The target is a DUF302 domain-containing protein from Actinomycetes.

Target sequence: MAPAPAVSAHLDTTFAEAVTRTVEALRQQGFGVLTEVDMQATLREKAGEHIEDYLILGVCHPALAARALAADRQAGLLLPCHVVIRADDTGVLVEAADPEVLAHALYQPDLDPVAAETHRLLVAALTDLRHPTTAAS

Starting minibinder sequence: MSQLEMWRENYDLAEEEFEKRVKKHPDDKEAKELLAELKRLMKEALEGLEKGDLDRFDDANMRIFRAIMDFYESRKNQ

Computed backbone of the complex, before any changes:
Amino acid sequence: MAPAPAVSAHLDTTFAEAVTRTVEALRQQGFGVLTEVDMQATLREKAGEHIEDYLILGVCHPALAARALAADRQAGLLLPCHVVIRADDTGVLVEAADPEVLAHALYQPDLDPVAAETHRLLVAALTDLRHPTTAAS
Amino acid sequence: MSQLEMWRENYDLAEEEFEKRVKKHPDDKEAKELLAELKRLMKEALEGLEKGDLDRFDDANMRIFRAIMDFYESRKNQ
Repeated sequence: MAPAPAVSAHLDTTFAEAVTRTVEALRQQGFGVLTEVDMQATLREKAGEHIEDYLILGVCHPALAARALAADRQAGLLLPCHVVIRADDTGVLVEAADPEVLAHALYQPDLDPVAAETHRLLVAALTDLRHPTTAAS
Repeated sequence: MSQLEMWRENYDLAEEEFEKRVKKHPDDKEAKELLAELKRLMKEALEGLEKGDLDRFDDANMRIFRAIMDFYESRKNQ
């Protein structure tokens, strides 16, 4: 069976609400936001191009990043994990690159366990986005 | 498990990776320095998270990531 190329969730919310919920869902799975690129603003300002609301987040799970770099220094090509949040015709699409697909491209089996764990946590975060949970336990 | 407890556990696991290195290579002064810096930053991040100061939390996490990356980059050039 072919692995899924990306983990995704589609939200019927405002863009700002989708960003807030995405960041919170990722934090609940141990991912902190390290970088943000507002691609809509960047393309407008630097190239005069107009696209939809489009935000790229770089997110990092510290323990998994430490394990990845210890296993293979080339893992830095995959860090931080990228999550794209963009508007579409019906709401907001949230997509995370599948770390197992990316690790396979490096032909480094030592990354397989950390990529699988990272993938599992990204799936958990985006599943929570699709099915918002009651907050406090 | 609370969010704070989950992040504490994540940081403990990250520390463990560098503790293994320090134990295996006791003369690696850069690894010891990194471990000390990570402990300081992780404490700062947890204090930020506990107090709801998410800017402080995010900044500390960025500095943690940068410290780890700088450690491996410096070794590539040595």

Every structure and every effect on binding described here is a computational prediction, not a measurement.

The first variant changes glutamine 3 to valine in the binder's first helix, and it scores below the starting design. Gln3 rests against the target's Arg27, whereas with valine the model cannot place the binder reliably, so there are no new contacts to explain the loss. Glutamine is retained.

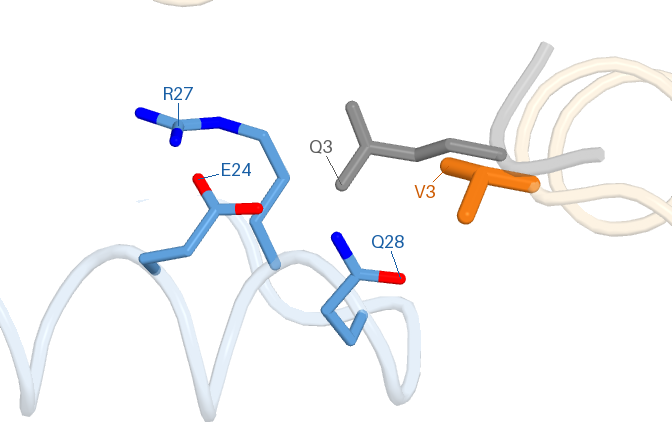
Glutamine 3 (gray) to valine (orange), with the target's Glu24, Arg27 and Gln28 in blue. These views use one predicted model apiece and draw its polar contacts as dashes; only those that persist from model to model count as bonds in the text.

Mutating glutamate 17 to valine, further along the same helix, is expected to help. Both side chains lie against the target's Ala66 and Arg67, and elsewhere the binder's Met62 gains contact with the target's Leu34. A compact nonpolar residue may suit the alanine methyl group and the aliphatic stem of the arginine better than a carboxylate does. This variant becomes the best design so far.

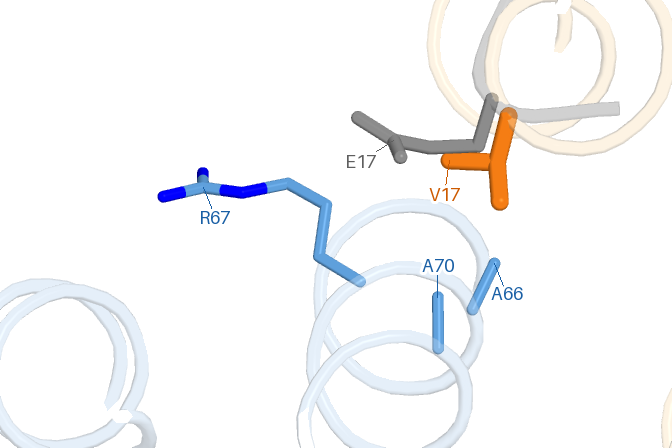
Glutamate 17 to valine, beside the target's Ala66, Arg67 and Ala70.

Two first-helix mutations, methionine 6 to valine and leucine 13 to glutamate, together come out ahead in the prediction. Met6 lies across the target's Gln28, Gln29 and Gly30, which valine only grazes, while position 13 just brushes the target's Ala63 in either form. The binder's Asn10 now meets the target's Pro62 and hydrogen bonds to its His61 and Gly30 backbone. Less bulk at position 6 may let the helix settle, but neither mutation can be credited alone. Both are carried forward with Val17.

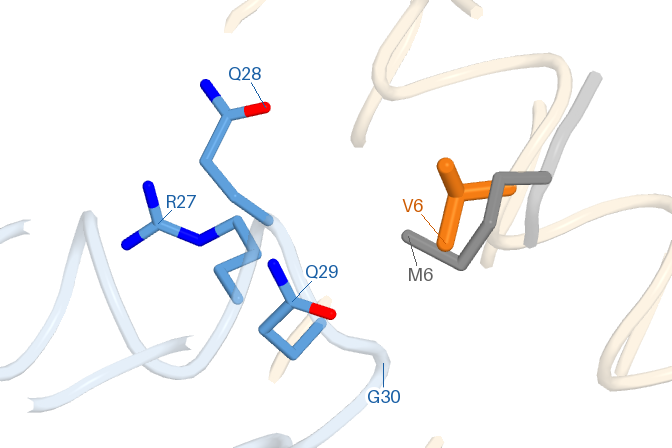
Methionine 6 to valine, with the target's Arg27, Gln28, Gln29 and Gly30.

Changing phenylalanine 18 to tryptophan, also in the first helix, gives a much poorer predicted binder than the best design so far. Phe18 sits against Ala66 on a target helix, and the variant has no dependable binding geometry. The larger indole may not fit where the phenyl ring does.

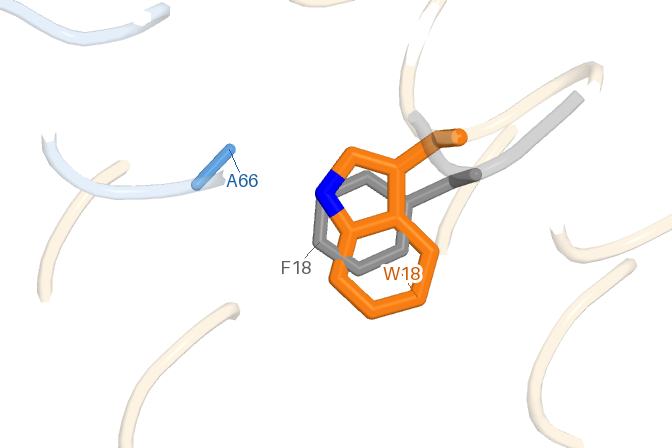
Phenylalanine 18 to tryptophan, next to the target's Ala66.

In the third helix, methionine 62 to tryptophan combined with phenylalanine 65 to leucine is expected to hurt considerably. Position 62 still touches the target's Leu34, while Leu65 keeps the target's Leu34 and Cys60 but no longer reaches its Leu79. The binder's Asp58 gains a salt bridge to the target's Arg27, yet the binder's Gln3 and Trp7 stop packing against that arginine, and Asn10 loses the target's Pro62. Redistributing bulk on one helix seems to disturb the other, and neither mutation is kept.

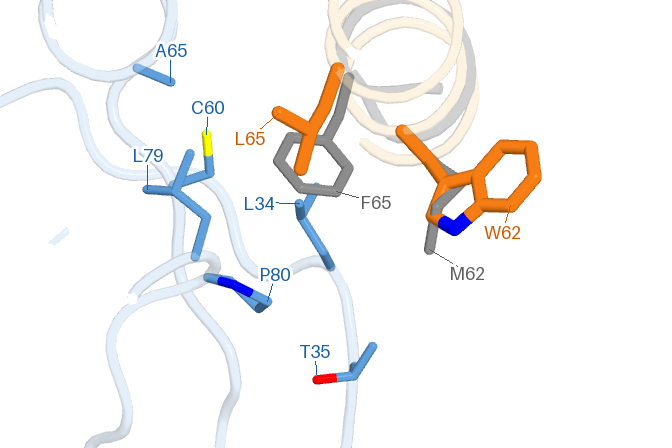
Methionine 62 to tryptophan and phenylalanine 65 to leucine, with the target's Leu34, Cys60, Leu79 and Pro80.

A variant with glutamine 3 to tryptophan scores far below the best design so far. In place of the arrangement with Gln3 against the target's Arg27, the model finds no convincing complex. A large, rigid ring may be hard to accommodate at this end of the helix.

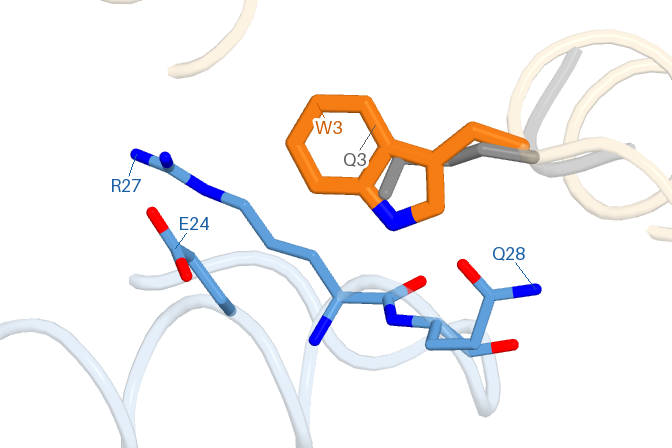
Glutamine 3 to tryptophan, near the target's Glu24, Arg27 and Gln28.

With glutamine 3 to serine, the design is much less likely to bind, by the model. Serine hydrogen bonds to the target's Gln28 but gives up the packing against its Arg27, and the binder's Asn10 loses contact with the target's Pro62. The new polar bond apparently does not repay the lost packing.

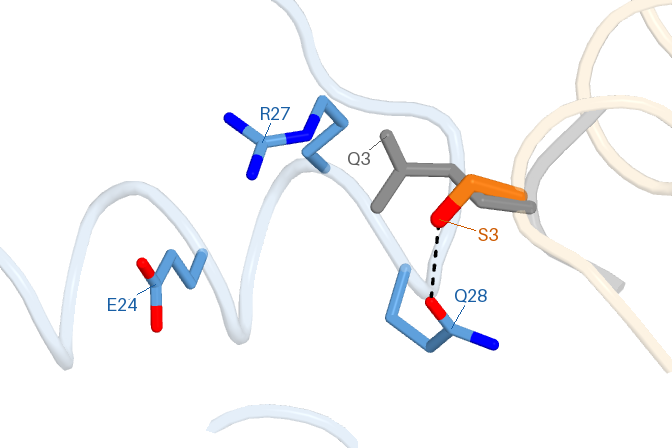
Glutamine 3 to serine, near the target's Glu24, Arg27 and Gln28.

Pairing valine 6 to serine with tyrosine 11 to leucine, both in the first helix, puts the design far behind in the prediction. Val6 only skims the target from Gln28 to Gly30, while Tyr11 leans on the target's Pro62. The variant cannot be positioned with confidence. Losing an aromatic ring against proline could be responsible, as could serine's low helix propensity, but the two effects are not separated.

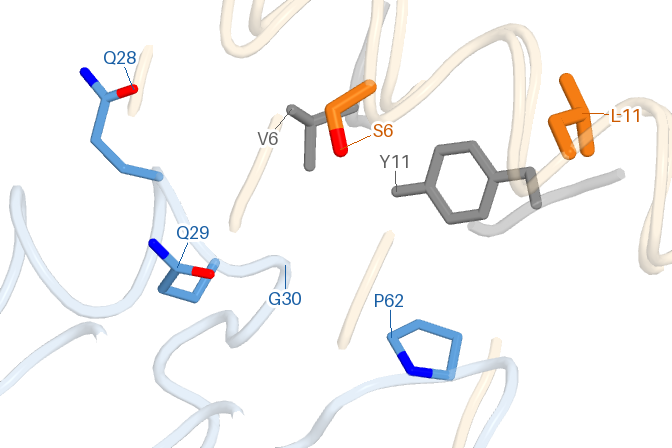
Valine 6 to serine and tyrosine 11 to leucine, overlaid on the earlier design's pose, with the target's Gln28, Gln29, Gly30 and Pro62.

The mutation of glutamine 3 to histidine is expected to hurt substantially. Histidine leaves the target's Arg27, lies against its Gln28 and hydrogen bonds to its Glu24 and Gln28, while the binder's Tyr11 loses the target's Pro62. As with serine, new hydrogen bonds here coincide with lost packing further along the helix, suggesting that the packing matters more.

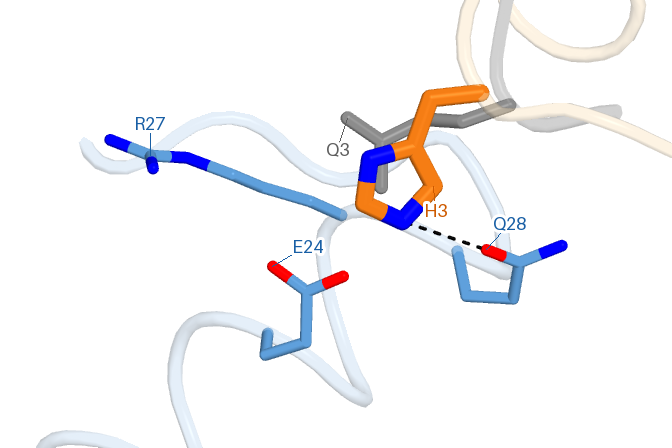
Glutamine 3 to histidine, near the target's Glu24, Arg27 and Gln28.

Asparagine 10 to tyrosine, in the middle of the first helix, yields a far poorer predicted binder. In the best design so far, Asn10 nestles against the target's His61 and Pro62 and hydrogen bonds to its His61 and the backbone of its Gly30 and Ala63. Tyrosine instead bonds to the target's Gln29 backbone and lies over its Gln29, Gly30 and His61. A short amide that both donates and accepts hydrogen bonds probably fits this site in a way a long phenol cannot.

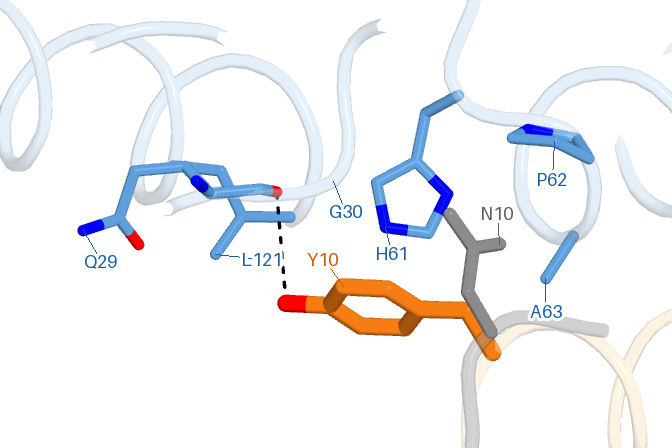
Asparagine 10 to tyrosine, with the target's Gln29, Gly30, His61, Pro62 and Ala63.

The variant carrying isoleucine 68 to valine, in the third helix, scores below the best design so far. Ile68 lightly touches the target's Ala66 and Leu69, and valine retains only the faint contact with Leu69. Such marginal contacts explain little, though the missing carbon may loosen local packing.

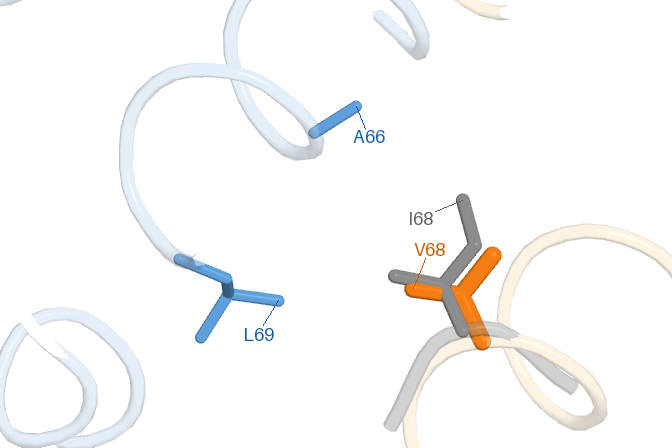
Isoleucine 68 to valine, with the target's Ala66 and Leu69.

Changing tryptophan 7 to leucine in the first helix makes binding much less likely, by the model. Trp7 spans the target's Arg27, Gly30, Phe31, Gly32 and Pro62 and hydrogen bonds to the Arg27 backbone. With leucine, no reliable complex emerges. The glycines probably leave a flat, exposed stretch of backbone that suits a broad indole, whereas leucine covers less and its side chain cannot hydrogen bond.

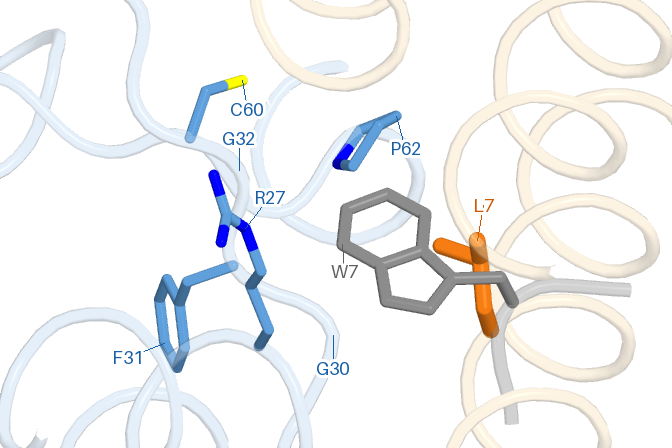
Tryptophan 7 to leucine, with the target's Arg27, Gly30, Phe31, Gly32 and Pro62.

Tryptophan 7 to glutamate comes out far behind in the prediction, and the binder's placement is again uncertain. Although glutamate could in principle pair with the target's Arg27, it offers neither the ring surface nor the donor that tryptophan presents to the target's backbone.

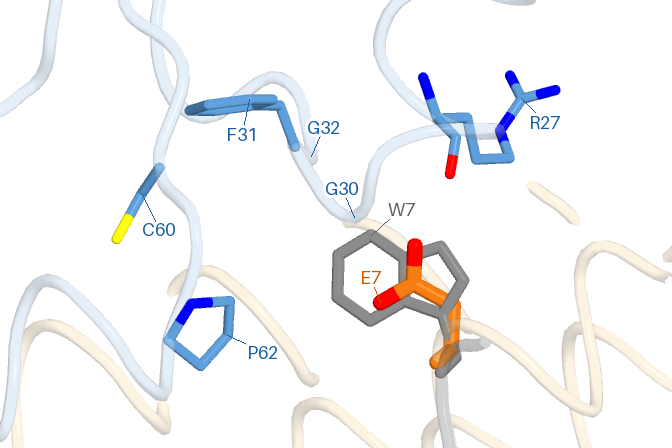
Tryptophan 7 to glutamate, overlaid on the earlier design's pose, with the target's Arg27, Gly30, Phe31, Gly32 and Pro62.

Glutamine 3 to valine, now made alongside Val6, Glu13 and Val17, scores above the best design so far. Valine preserves the packing against the target's Arg27 and extends it to the neighbouring Gln28. The same mutation is expected to hurt in the starting design, so its effect depends on the rest of the sequence. The smaller residue at position 6, one helical turn away, is a plausible but unisolated cause. Val3 is carried forward.

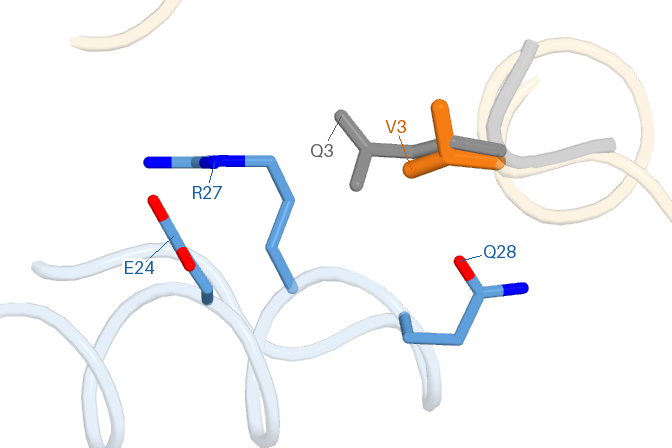
Glutamine 3 to valine, near the target's Glu24, Arg27 and Gln28.

Combining tryptophan 7 to histidine with phenylalanine 65 to methionine gives a much poorer predicted binder than this new best design. Beforehand, Trp7 covers the target's Gly30 to Gly32 and Pro62, and Phe65 meets the target's Leu34, Cys60 and Leu79. Afterwards the model settles on no trustworthy arrangement. Packing probably suffers on both helices, though the share of each mutation is unknown.

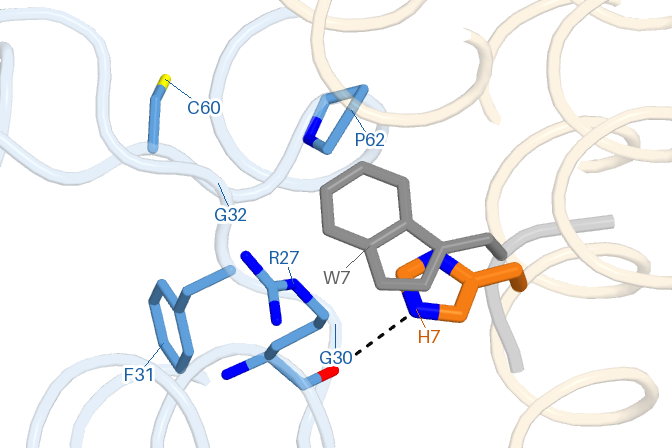
Tryptophan 7 to histidine, with the target's Arg27, Gly30, Phe31, Gly32, Cys60 and Pro62.

When tryptophan 7 to histidine is joined by tyrosine 72 to phenylalanine in the third helix, the variant scores far below the best design so far. His7 keeps the hydrogen bond to the target's Arg27 backbone but packs only against its Gly30. Phe72 retains the target's Leu69 and Arg73 and adds its Ala70. The binder's Glu13 and Ile68 also gain contacts, including a salt bridge from Glu13 to the target's Arg67, while Asn10 loses the target's Pro62 and Ala63. The smaller ring at position 7 is the likelier cause, although it is not tested alone.

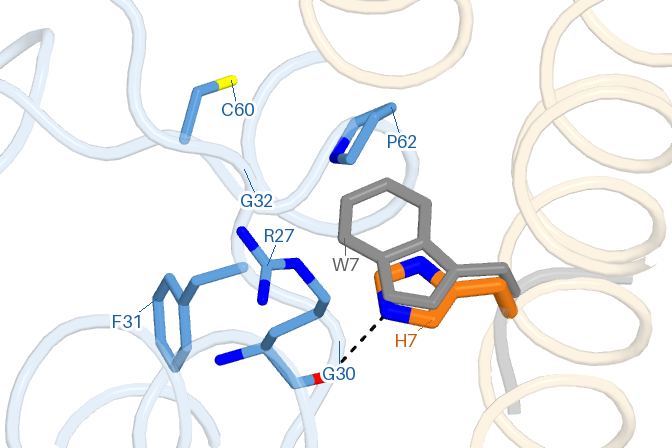
Tryptophan 7 to histidine, beside the target's Arg27, Gly30, Phe31, Gly32 and Pro62.

Methionine 42 to alanine in the second helix, together with asparagine 61 to histidine in the third, is expected to hurt greatly. Position 42 has no persistent contact with the target in either form. Asn61 only grazes the target's Leu34 and Pro62, whereas histidine presses against both and hydrogen bonds to the backbone of the target's Gly32 and Cys60. Meanwhile, the binder's Phe57 loses the target's Arg27. Histidine may displace the third helix, or alanine may weaken the binder's own core, but the contacts do not settle the matter.

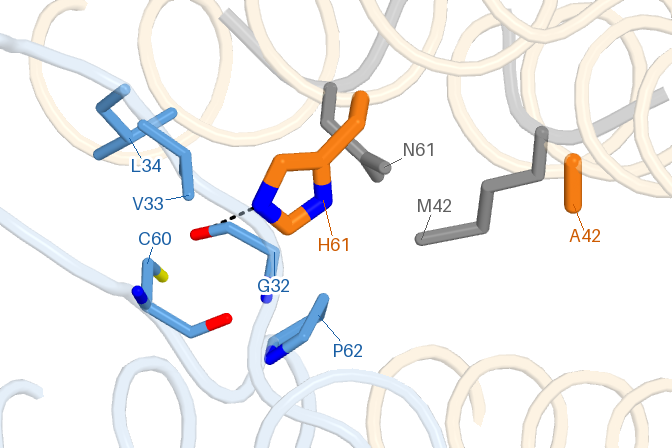
Asparagine 61 to histidine and methionine 42 to alanine, with the target's Gly32, Val33, Leu34, Cys60 and Pro62.

The best design overall carries glutamine 3 to valine, methionine 6 to valine, leucine 13 to glutamate and glutamate 17 to valine. It is a far better predicted binder than the starting design, and its interface is modelled with confidence.

Final sequence: MSVLEVWRENYDEAEEVFEKRVKKHPDDKEAKELLAELKRLMKEALEGLEKGDLDRFDDANMRIFRAIMDFYESRKNQ

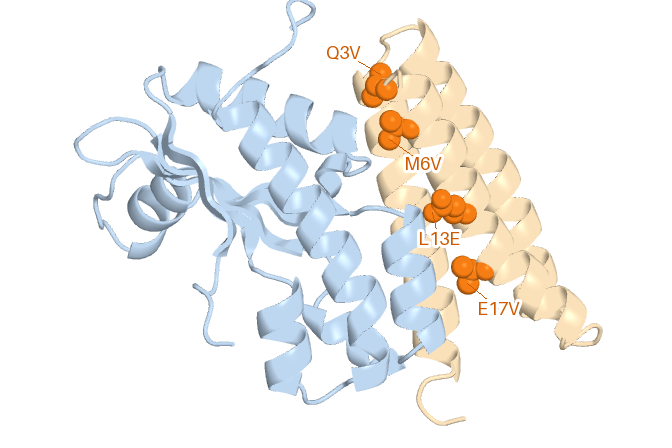
The whole final complex, with the target in pale blue, the binder in pale orange and side chains that differ from the start as orange spheres.

Against this target, the predictions favor a first helix with tryptophan at position 7, covering the target's Gly30 to Gly32 and Pro62, and asparagine at position 10, hydrogen bonding to the target's His61 and nearby backbone. Around these they favor compact nonpolar side chains: valine at 17 against the target's Ala66 and Arg67, valine at 6 (introduced together with Glu13), and, once those are present, valine at 3 against the target's Arg27 and Gln28. The binder's aromatic Tyr11 and Phe18 remain against the target's Pro62 and Ala66, respectively.

On the third helix, the favored design presents Leu54 and Phe57 to the target's Arg27, Met62 and Phe65 to the hydrophobic patch around its Leu34, and Tyr72 to its Leu69 and Arg73, although none of these binder positions is varied alone. Isoleucine is preferred to valine at 68. The predictions disfavor smaller residues at 7, bulky rings at 3 or 10, a larger ring at 18, and new hydrogen bonds or salt bridges that come at the expense of packing around the target's Arg27 and Pro62.